# Reshaping a nanobody against a Flavobacterium Aha1-like protein

Our target is a Flavobacterium protein containing an Activator of Hsp90 ATPase homologue 1/2-like C-terminal domain: MITVQNTIHASIDKVWDFWTLPEHIKKWNIAIDDWFTQEVDNDLSEGGKFKYKMSKKDGSLSFDFEGIYTKVENLSLIEYRLDDNRTGKVSFEHNGNTVKITETFEPTKQDSESMQEKWCQTVIDNLKKYVENN

Our starting binder is a nanobody: EVQLVESGGGLVQPGGSLTLSCAASGFTLDFNVLAWYRQAPGKKRELVAGILFGGIASYMDSVKGRFTISRDNAKNSVYLQMNSLRAEDTAVYYCATEDLLIRNSPIVWGQGTLVTVSS

Predicted complex (target, then binder):
Amino acid sequence: MITVQNTIHASIDKVWDFWTLPEHIKKWNIAIDDWFTQEVDNDLSEGGKFKYKMSKKDGSLSFDFEGIYTKVENLSLIEYRLDDNRTGKVSFEHNGNTVKITETFEPTKQDSESMQEKWCQTVIDNLKKYVENN
Amino acid sequence: EVQLVESGGGLVQPGGSLTLSCAASGFTLDFNVLAWYRQAPGKKRELVAGILFGGIASYMDSVKGRFTISRDNAKNSVYLQMNSLRAEDTAVYYCATEDLLIRNSPIVWGQGTLVTVSS
């Protein structure tokens, strides 16, 4: 299991909305200049499906990051399962106007664990910047 | 000096299976997106499957559930497992990559490997 985390200086309601609403997911869920999140479908409920379409800006390539939610506890916890049966969870711990977001997930063996950690940490850091500047 | 070399193509009967391999040299796959394309005679080259690091894969609709793309960065290689092959899968298959850390990275193409699905 790999764990990434950051502390975000915002209310839990704002951090939750920015993590879960498609209009916000489109803003933070890519950290590569030539790519963007084109579409987000997010049925945030136990058994609900999610799909983030990540596309190259020239239209030549796109990927769907997709899976199913296995647990959703409002403002507190999201658990998910990917199409290859790897699992992950995102927890939200708040104290006043700060939120500690922690994502723990099963790594793929196709890539080094250090690369997967670095990539996922970059995405969480991008979320922090987006939340704190909007 | 940057090269991709495909292998594993051949003649196979409908319903059969093949594994395509793509070996990279002159670079490492760490921050690369990798894809398999195919081109049948008289048709445009089309994306078959792609893979990011972290195991995120994409497939064209007609191959979902039949084809699996995978990567092994320790072997500097990408694979396409093709099951339940159909005649319309007949094409030259190309491996391609681009570096995600380079703005407007040029696409590196392999030479292609022929897959023929015929009885």
């Amino acid at each position: 299991m790999i764990t990434v985390q950051n502390t975000i200086h915002a209310s839990i309601d704002k951090v939750w909305d920015f993590w879960t609403l498609p209009e916000h997911i489109k803003k933070w869920n890519i950290a590569i200049d030539d790519w963007f999140t084109q579409e987000v479908d997010n049925d945030l409920s136990e058994g609900g499906k999610f799909k983030y379409k990540m596309s190259k800006k020239d239209g030549s390539l796109s990927f769907d990051f997709e899976g199913i939610y296995t647990k959703v506890e409002n403002l507190s916890l999201i658990e998910y399962r990917l199409d290859d049966n790897r699992t992950g969870k995102v927890s939200f711990e708040h104290n006043g106007n700060t939120v500690k977001i922690t994502e723990t997930f099963e790594p793929t063996k196709q890539d080094s664990e250090s690369m997967q950690e670095k990539w996922c940490q970059t995405v969480i850091d991008n979320l922090k910047k987006y939340v704190e500047n909007n | 000096e940057v090269q991709l070399v495909e292998s594993g193509g051949g003649l196979v009967q409908p319903g059969g299976s093949l594994t395509l391999s793509c070996a990279a040299s002159g670079f490492t796959l760490d921050f690369n997106v990798l894809a398999w394309y195919r081109q049948a005679p008289g048709k445009k080259r089309e994306l078959v499957a792609g893979i990011l690091f972290g195991g995120i894969a994409s497939y064209m609709d007609s191959v979902k559930g039949r084809f699996t793309i995978s990567r092994d960065n320790a072997k500097n290689s990408v694979y396409l497992q093709m099951n339940s092959l159909r005649a319309e899968d007949t094409a030259v298959y190309y491996c391609a990559t681009e570096d995600l850390l380079i703005r407007n990275s040029p696409i590196v193409w392999g030479q292609g490997t022929l897959v023929t699905v015929s009885s």

The site centres on the target's Trp35, Met54, Phe63, Phe65 and Trp119, with charged residues such as Asp33, Lys56 and Asp111 around them. Numbering runs sequentially along each chain, without an antibody scheme.

Every structure and binding outcome here is computed, and none has been checked by experiment. Each variant is built on the best design so far, the incumbent, and compared with it.

## Lysine in place of Arg103

We begin in CDR3, where Arg103 forms a salt bridge with the target's Asp33. My read on lysine is a large predicted gain in affinity, and it joins the incumbent. Lys103 still touches Asp33 but loses the salt bridge, so the contacts don't explain the gain.

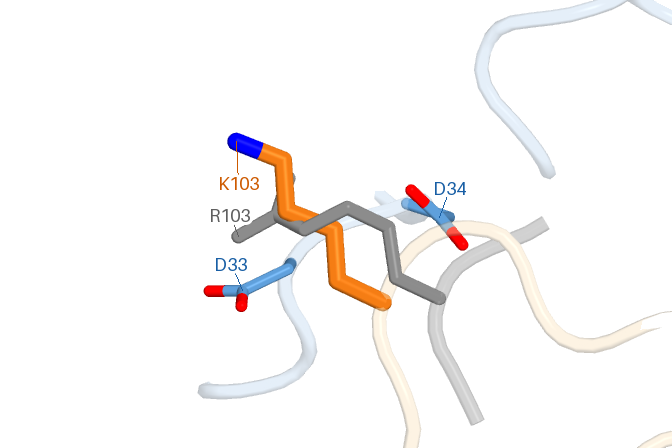
Lysine (orange) in place of Arg103 (gray), with target Asp33 and Asp34 (blue). The close-ups each come from a single predicted structure, whose polar contacts are dashed; the text counts only contacts that most of the models share.

## Methionine in place of Asp30 and Ser58, aspartate in place of Phe31

In CDR1, Asp30 grazes target Met115 and Phe31 rests on target Lys118. In CDR2, Ser58 hydrogen-bonds to the target's Ser62 backbone and touches its Phe63. For this variant, predicted affinity falls sharply. No reliable binding arrangement emerges, and we can't single out a cause.

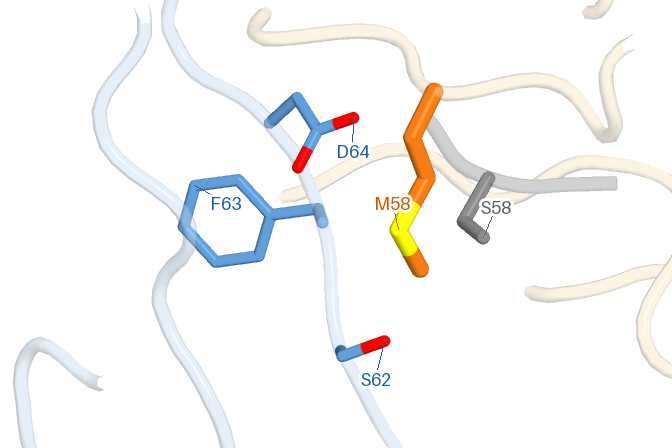
Methionine in place of Ser58, with target Ser62, Phe63 and Asp64.

## Alanine in place of Gly55

Gly55, in CDR2, skims the target's Thr108, Gln110 and Asp111. With alanine, the binder is predicted to hold the target far less firmly, so glycine stays. The variant can't be placed with confidence, and glycine's faint contacts don't tell us why.

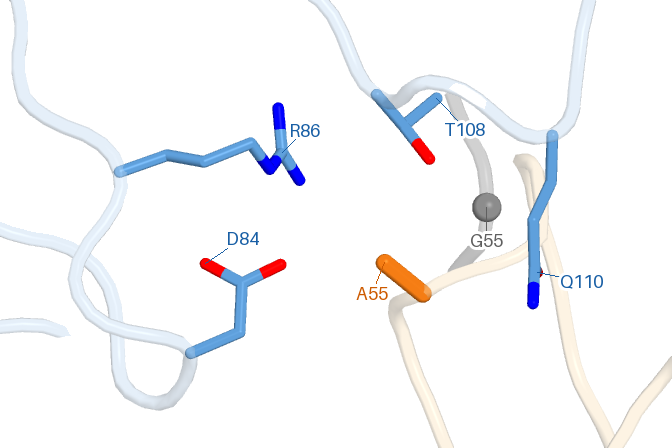
Alanine in place of Gly55, with target Arg86, Thr108 and Gln110.

## Isoleucine in place of Gly50, tyrosine in place of Phe53, glycine in place of Asn104

In CDR2, Gly50 brushes target Phe63 and Phe53 leans on target Trp119. In CDR3, Asn104's backbone hydrogen-bonds to target Asp34. Together these changes make predicted binding much weaker, leaving no trustworthy complex. Crowding in CDR2 or a looser CDR3 could be responsible.

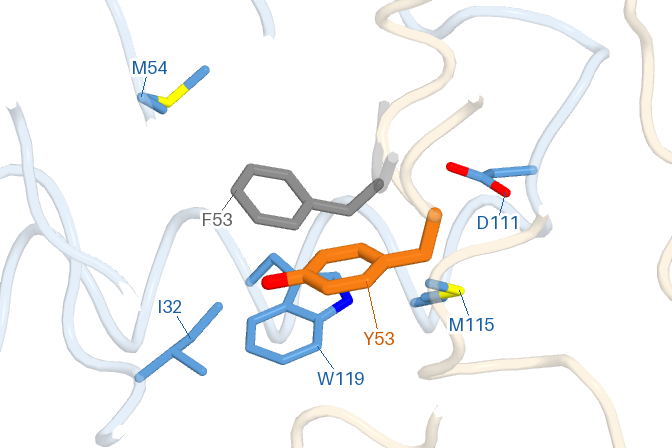
Tyrosine in place of Phe53, overlaid on the incumbent's pose, with target Met115 and Trp119.

## Leucine in place of Gly54

Gly54, in CDR2, offers only a backbone hydrogen bond to target Asp111. The verdict on leucine is improved predicted binding, and we keep it.

The backbone now also bonds to target Arg86, while the side chain reaches the target's helical Gln116 and Cys120. Nearby, binder Leu52 picks up target Trp35. Leucine probably fills space that glycine leaves empty, adding buried surface without sacrificing the backbone bond.

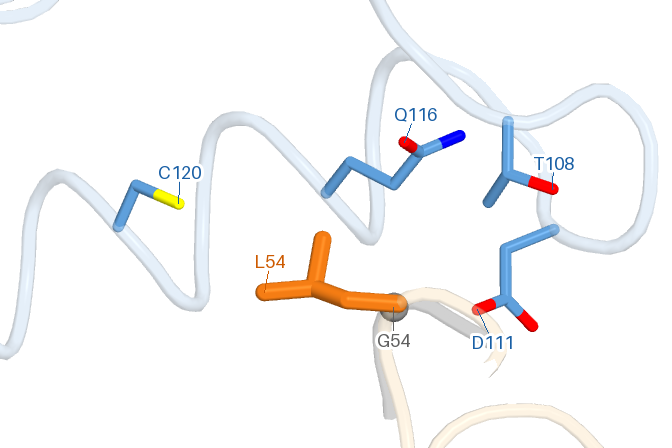
Leucine in place of Gly54, with target Asp111, Gln116 and Cys120.

## Threonine in place of Ser58

Ser58 meets a target strand, bonding to its Ser62 backbone and touching its Phe63. My read on threonine is probably no real difference in predicted affinity. It keeps both interactions, presumably because it keeps a hydroxyl, though binder Leu52 loses target Trp35. Serine stays.

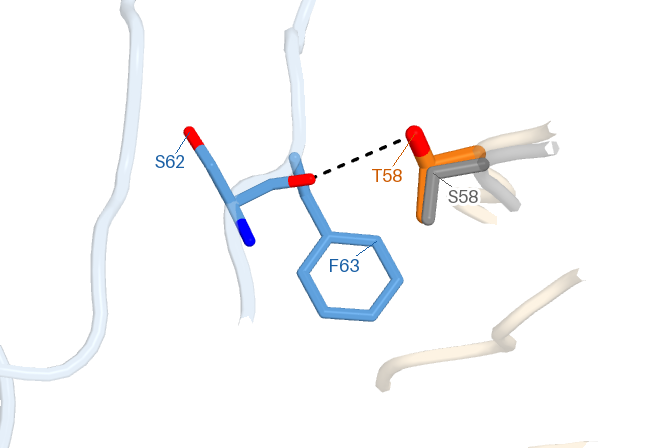
Threonine in place of Ser58, with target Ser62 and Phe63.

## Methionine in place of Phe31, valine in place of Phe53 and Leu100

All three old residues touch target Trp119. Phe31 also meets the target's Met115 and Lys118, and Leu100, in CDR3, its Ile32 and Trp35. For this variant, computed affinity falls, and the incumbent stands.

All three replacements still reach Trp119, but Met31 loses Lys118 and Val100 loses Trp35. Binder Leu52 also shifts from Trp35 to Trp119. Together, the smaller side chains may cover this hydrophobic surface less completely.

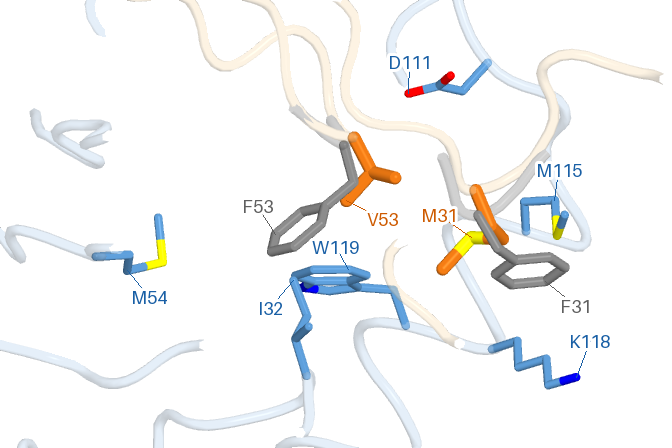
Valine in place of Phe53 and methionine in place of Phe31, with target Met115, Lys118 and Trp119.

## Alanine in place of Ser105

Ser105, in CDR3, only just reaches target Asp34. With alanine, the modelled binder holds the target about as firmly, and we retain serine. The contact remains marginal, suggesting that the hydroxyl contributes little.

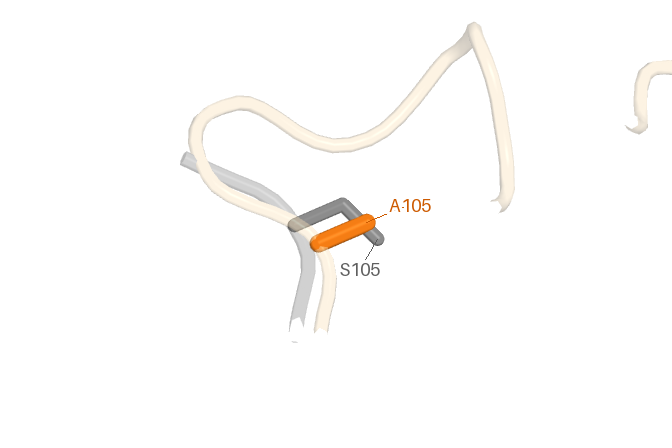
Alanine in place of Ser105, with no target residue near enough to draw.

## Aspartate in place of Phe31, histidine in place of Gly55, asparagine in place of Lys103

Phe31 covers target Met115, Lys118 and Trp119, Gly55 skims the target loop around Gln110, and Lys103 touches target Asp33. These changes make predicted binding much weaker, with no dependable arrangement to inspect. A carboxylate facing that largely hydrophobic helix surface is one suspect: both variants carrying Asp31 fare badly, though neither isolates it.

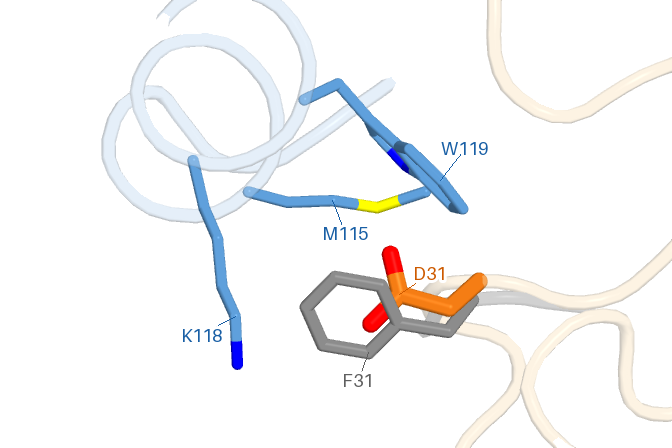
Aspartate in place of Phe31, overlaid on the incumbent's pose, with target Met115, Lys118 and Trp119.

## Alanine in place of Gly55, beside Leu54

Gly55 still lightly touches target Thr108, Gln110 and Asp111, but its neighbour is now leucine. The verdict on alanine is improved predicted binding, and it enters the incumbent. Ala55 settles against Thr108, and binder Val33 gains target Trp35.

Notice that this same change fares very badly beside Gly54, and position 54 is the only difference. Leucine perhaps anchors the loop so that the added methyl group meets the target favourably.

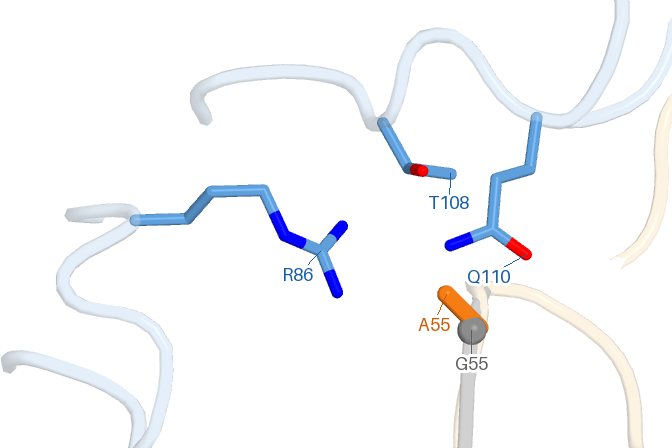
Alanine in place of Gly55, with target Arg86, Thr108 and Gln110.

## Phenylalanine in place of Leu52, tryptophan in place of Phe53, asparagine in place of Ile56

Within CDR2, Leu52 touches target Trp35 and Phe63, Phe53 meets target Trp119, and Ile56 covers target Met54, Phe63 and Phe65. My read on this trio is a large loss in predicted affinity.

Trp53 spreads onto Trp35 and Phe63, while Phe52 keeps only Phe63. Asn56 merely grazes target Asp64, and binder Ser58 loses its hydrogen bond. Giving up isoleucine's hydrophobic cover probably hurts, and bulky tryptophan may displace its neighbours.

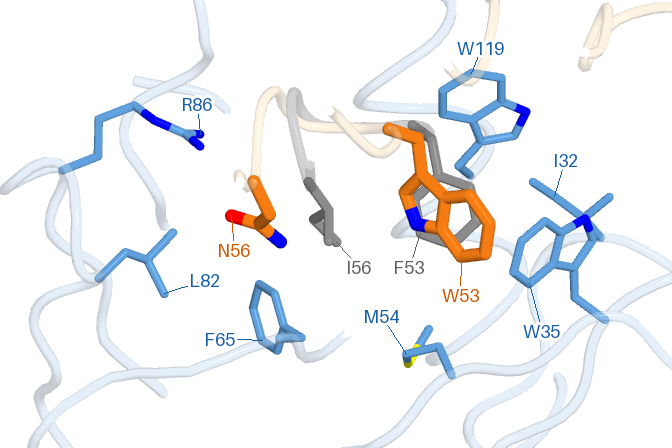
Tryptophan in place of Phe53 and asparagine in place of Ile56, with target Trp35, Met54, Phe65 and Trp119.

## Alanine in place of Leu34, phenylalanine in place of Leu52, isoleucine in place of Phe53

Leu34, in CDR1, has no consistent target contact. Leu52 meets target Trp35 and Phe63, and Phe53 target Trp119. For this variant, predicted affinity rises, and all three changes go forward.

Phe52 keeps leucine's partners and adds target Met54 and Trp119. Ile53 holds Trp119 and adds target Met115, although binder Val33 loses target Leu61. A smaller residue at 53 may let the ring at 52 settle among the target's aromatics, but we can't apportion the credit.

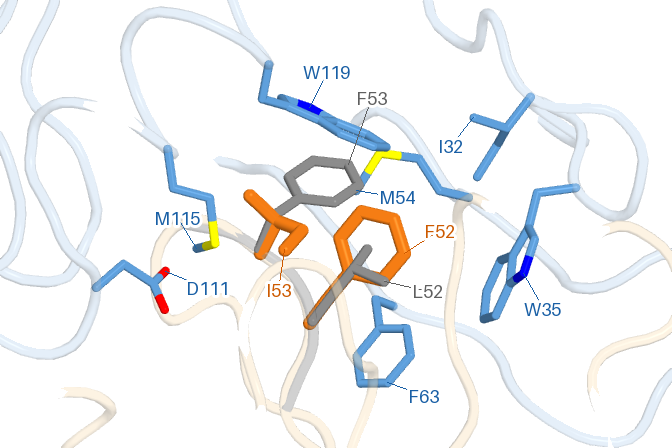
Phenylalanine in place of Leu52 and isoleucine in place of Phe53, with target Trp35, Met54, Phe63, Met115 and Trp119.

## Tyrosine in place of Asn104

Asn104 hydrogen-bonds through its backbone to target Asp34. With tyrosine, the binder is expected to hold on about as firmly, so asparagine remains. The bond persists, and since it uses the backbone, the side chain probably matters little.

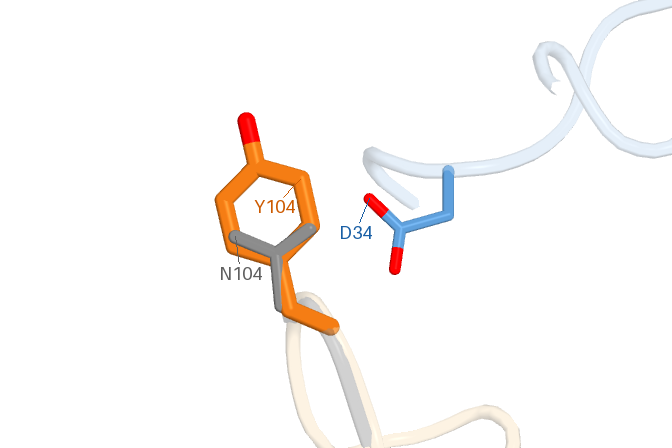
Tyrosine in place of Asn104, with target Asp34.

## Tryptophan in place of Ala55

Ala55 sits against target Thr108 and Gln110. Tryptophan makes predicted binding much weaker, and we keep alanine. Trp55 retains both contacts and adds target Arg86, but the binder's framework Arg71 loses its backbone hydrogen bond to Gln110. The large ring may disturb the fit against this target loop.

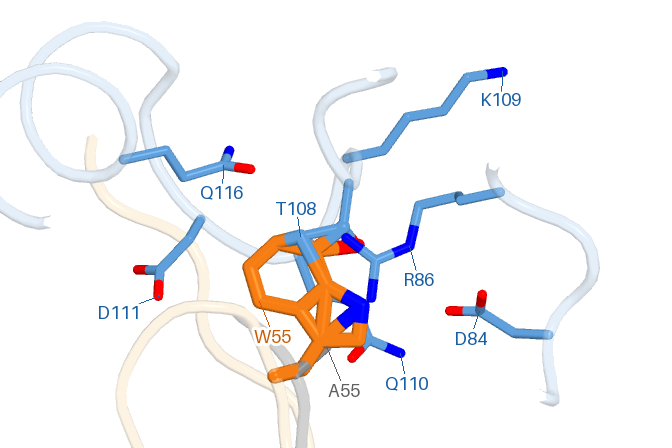
Tryptophan in place of Ala55, with target Arg86, Thr108 and Gln110.

## Tyrosine in place of Phe31, tryptophan in place of Ile53, arginine in place of Leu54

These residues line the target's helix: Phe31 and Ile53 share its Met115 and Trp119, Phe31 reaches its Lys118, and Leu54 meets its Gln116 and Cys120. The verdict is reduced predicted binding, so the incumbent stands.

Tyr31 loses Lys118, Trp53 trades Met115 for Cys120, and binder Phe52 loses Trp119. Arg54 reaches target Phe65 and Phe105 and hydrogen-bonds to target Tyr80, but lies close to target Arg86. Charge repulsion and crowding could both contribute.

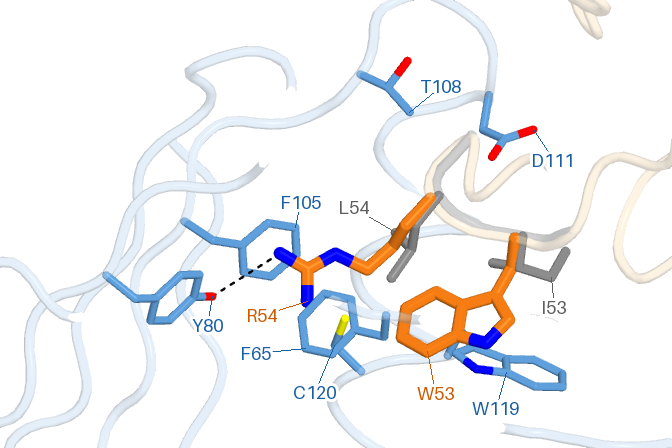
Arginine in place of Leu54 and tryptophan in place of Ile53, with target Phe65, Tyr80, Phe105, Trp119 and Cys120.

## Glutamate in place of Ala57

Ala57, in CDR2, brushes target Phe63. My read on glutamate is probably no real difference in computed affinity, and alanine stays. Glu57 is just as peripheral, which may explain the tolerance despite some shifting contacts elsewhere.

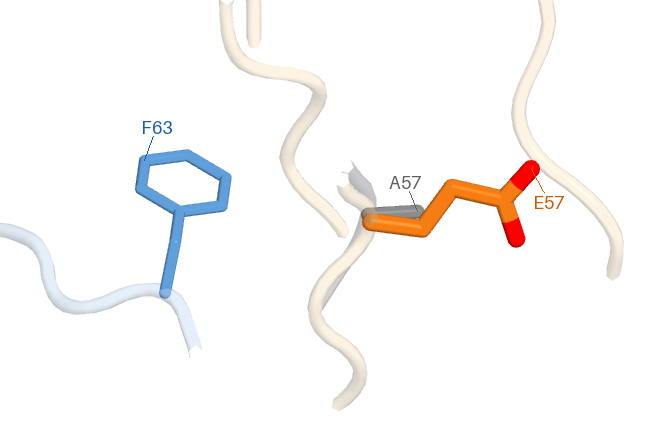
Glutamate in place of Ala57, with target Phe63.

## Aspartate in place of Glu98

Glu98, in CDR3, lies against target Lys56 and forms a salt bridge with it. For the aspartate variant, predicted affinity falls sharply. Both interactions survive, while binder Lys103 loses target Asp33. The shorter side chain may pull CDR3 out of position, though the contacts hardly explain so large a loss.

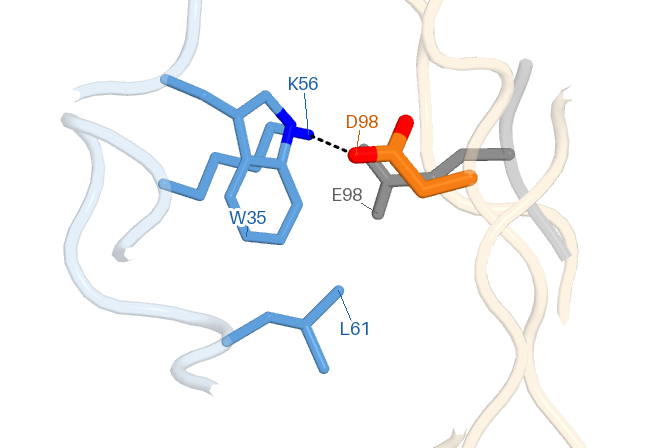
Aspartate in place of Glu98, with target Trp35, Lys56 and Leu61.

## What this target wants

The best design carries Ala34, Phe52, Ile53, Leu54, Ala55 and Lys103. Its interface is confidently modelled, and its predicted binding is far better than at the start.

Here is its sequence: EVQLVESGGGLVQPGGSLTLSCAASGFTLDFNVAAWYRQAPGKKRELVAGIFILAIASYMDSVKGRFTISRDNAKNSVYLQMNSLRAEDTAVYYCATEDLLIKNSPIVWGQGTLVTVSS

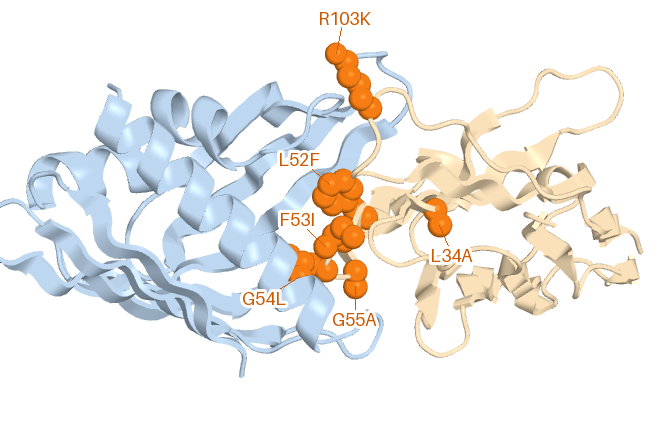
The final complex, with the target pale blue, the binder pale orange and the changed side chains as orange spheres.

The predictions favour a hydrophobic CDR2 with carefully matched sizes. On the binder, that means phenylalanine at 52 with isoleucine at 53 over the aromatic patch, leucine at 54 against the helix, and isoleucine at 56 on target Phe65. Alanine at 55 helps once Leu54 is present.

Around this core, they favour keeping the binder's hydrophobic Phe31 and Leu100, a hydroxyl at 58, glutamate at 98 and lysine at 103. Its framework Arg71 and Asn73 supply polar contacts to target Gln110 and Asp111. Binder positions 57, 104 and 105 tolerate the single changes tried, without benefit.

The predictions argue most directly against tryptophan at 55 and aspartate at 98. Aspartate at 31, tryptophan at 53, arginine at 54 and asparagine at 56 also look unfavourable, though we see them only alongside other changes.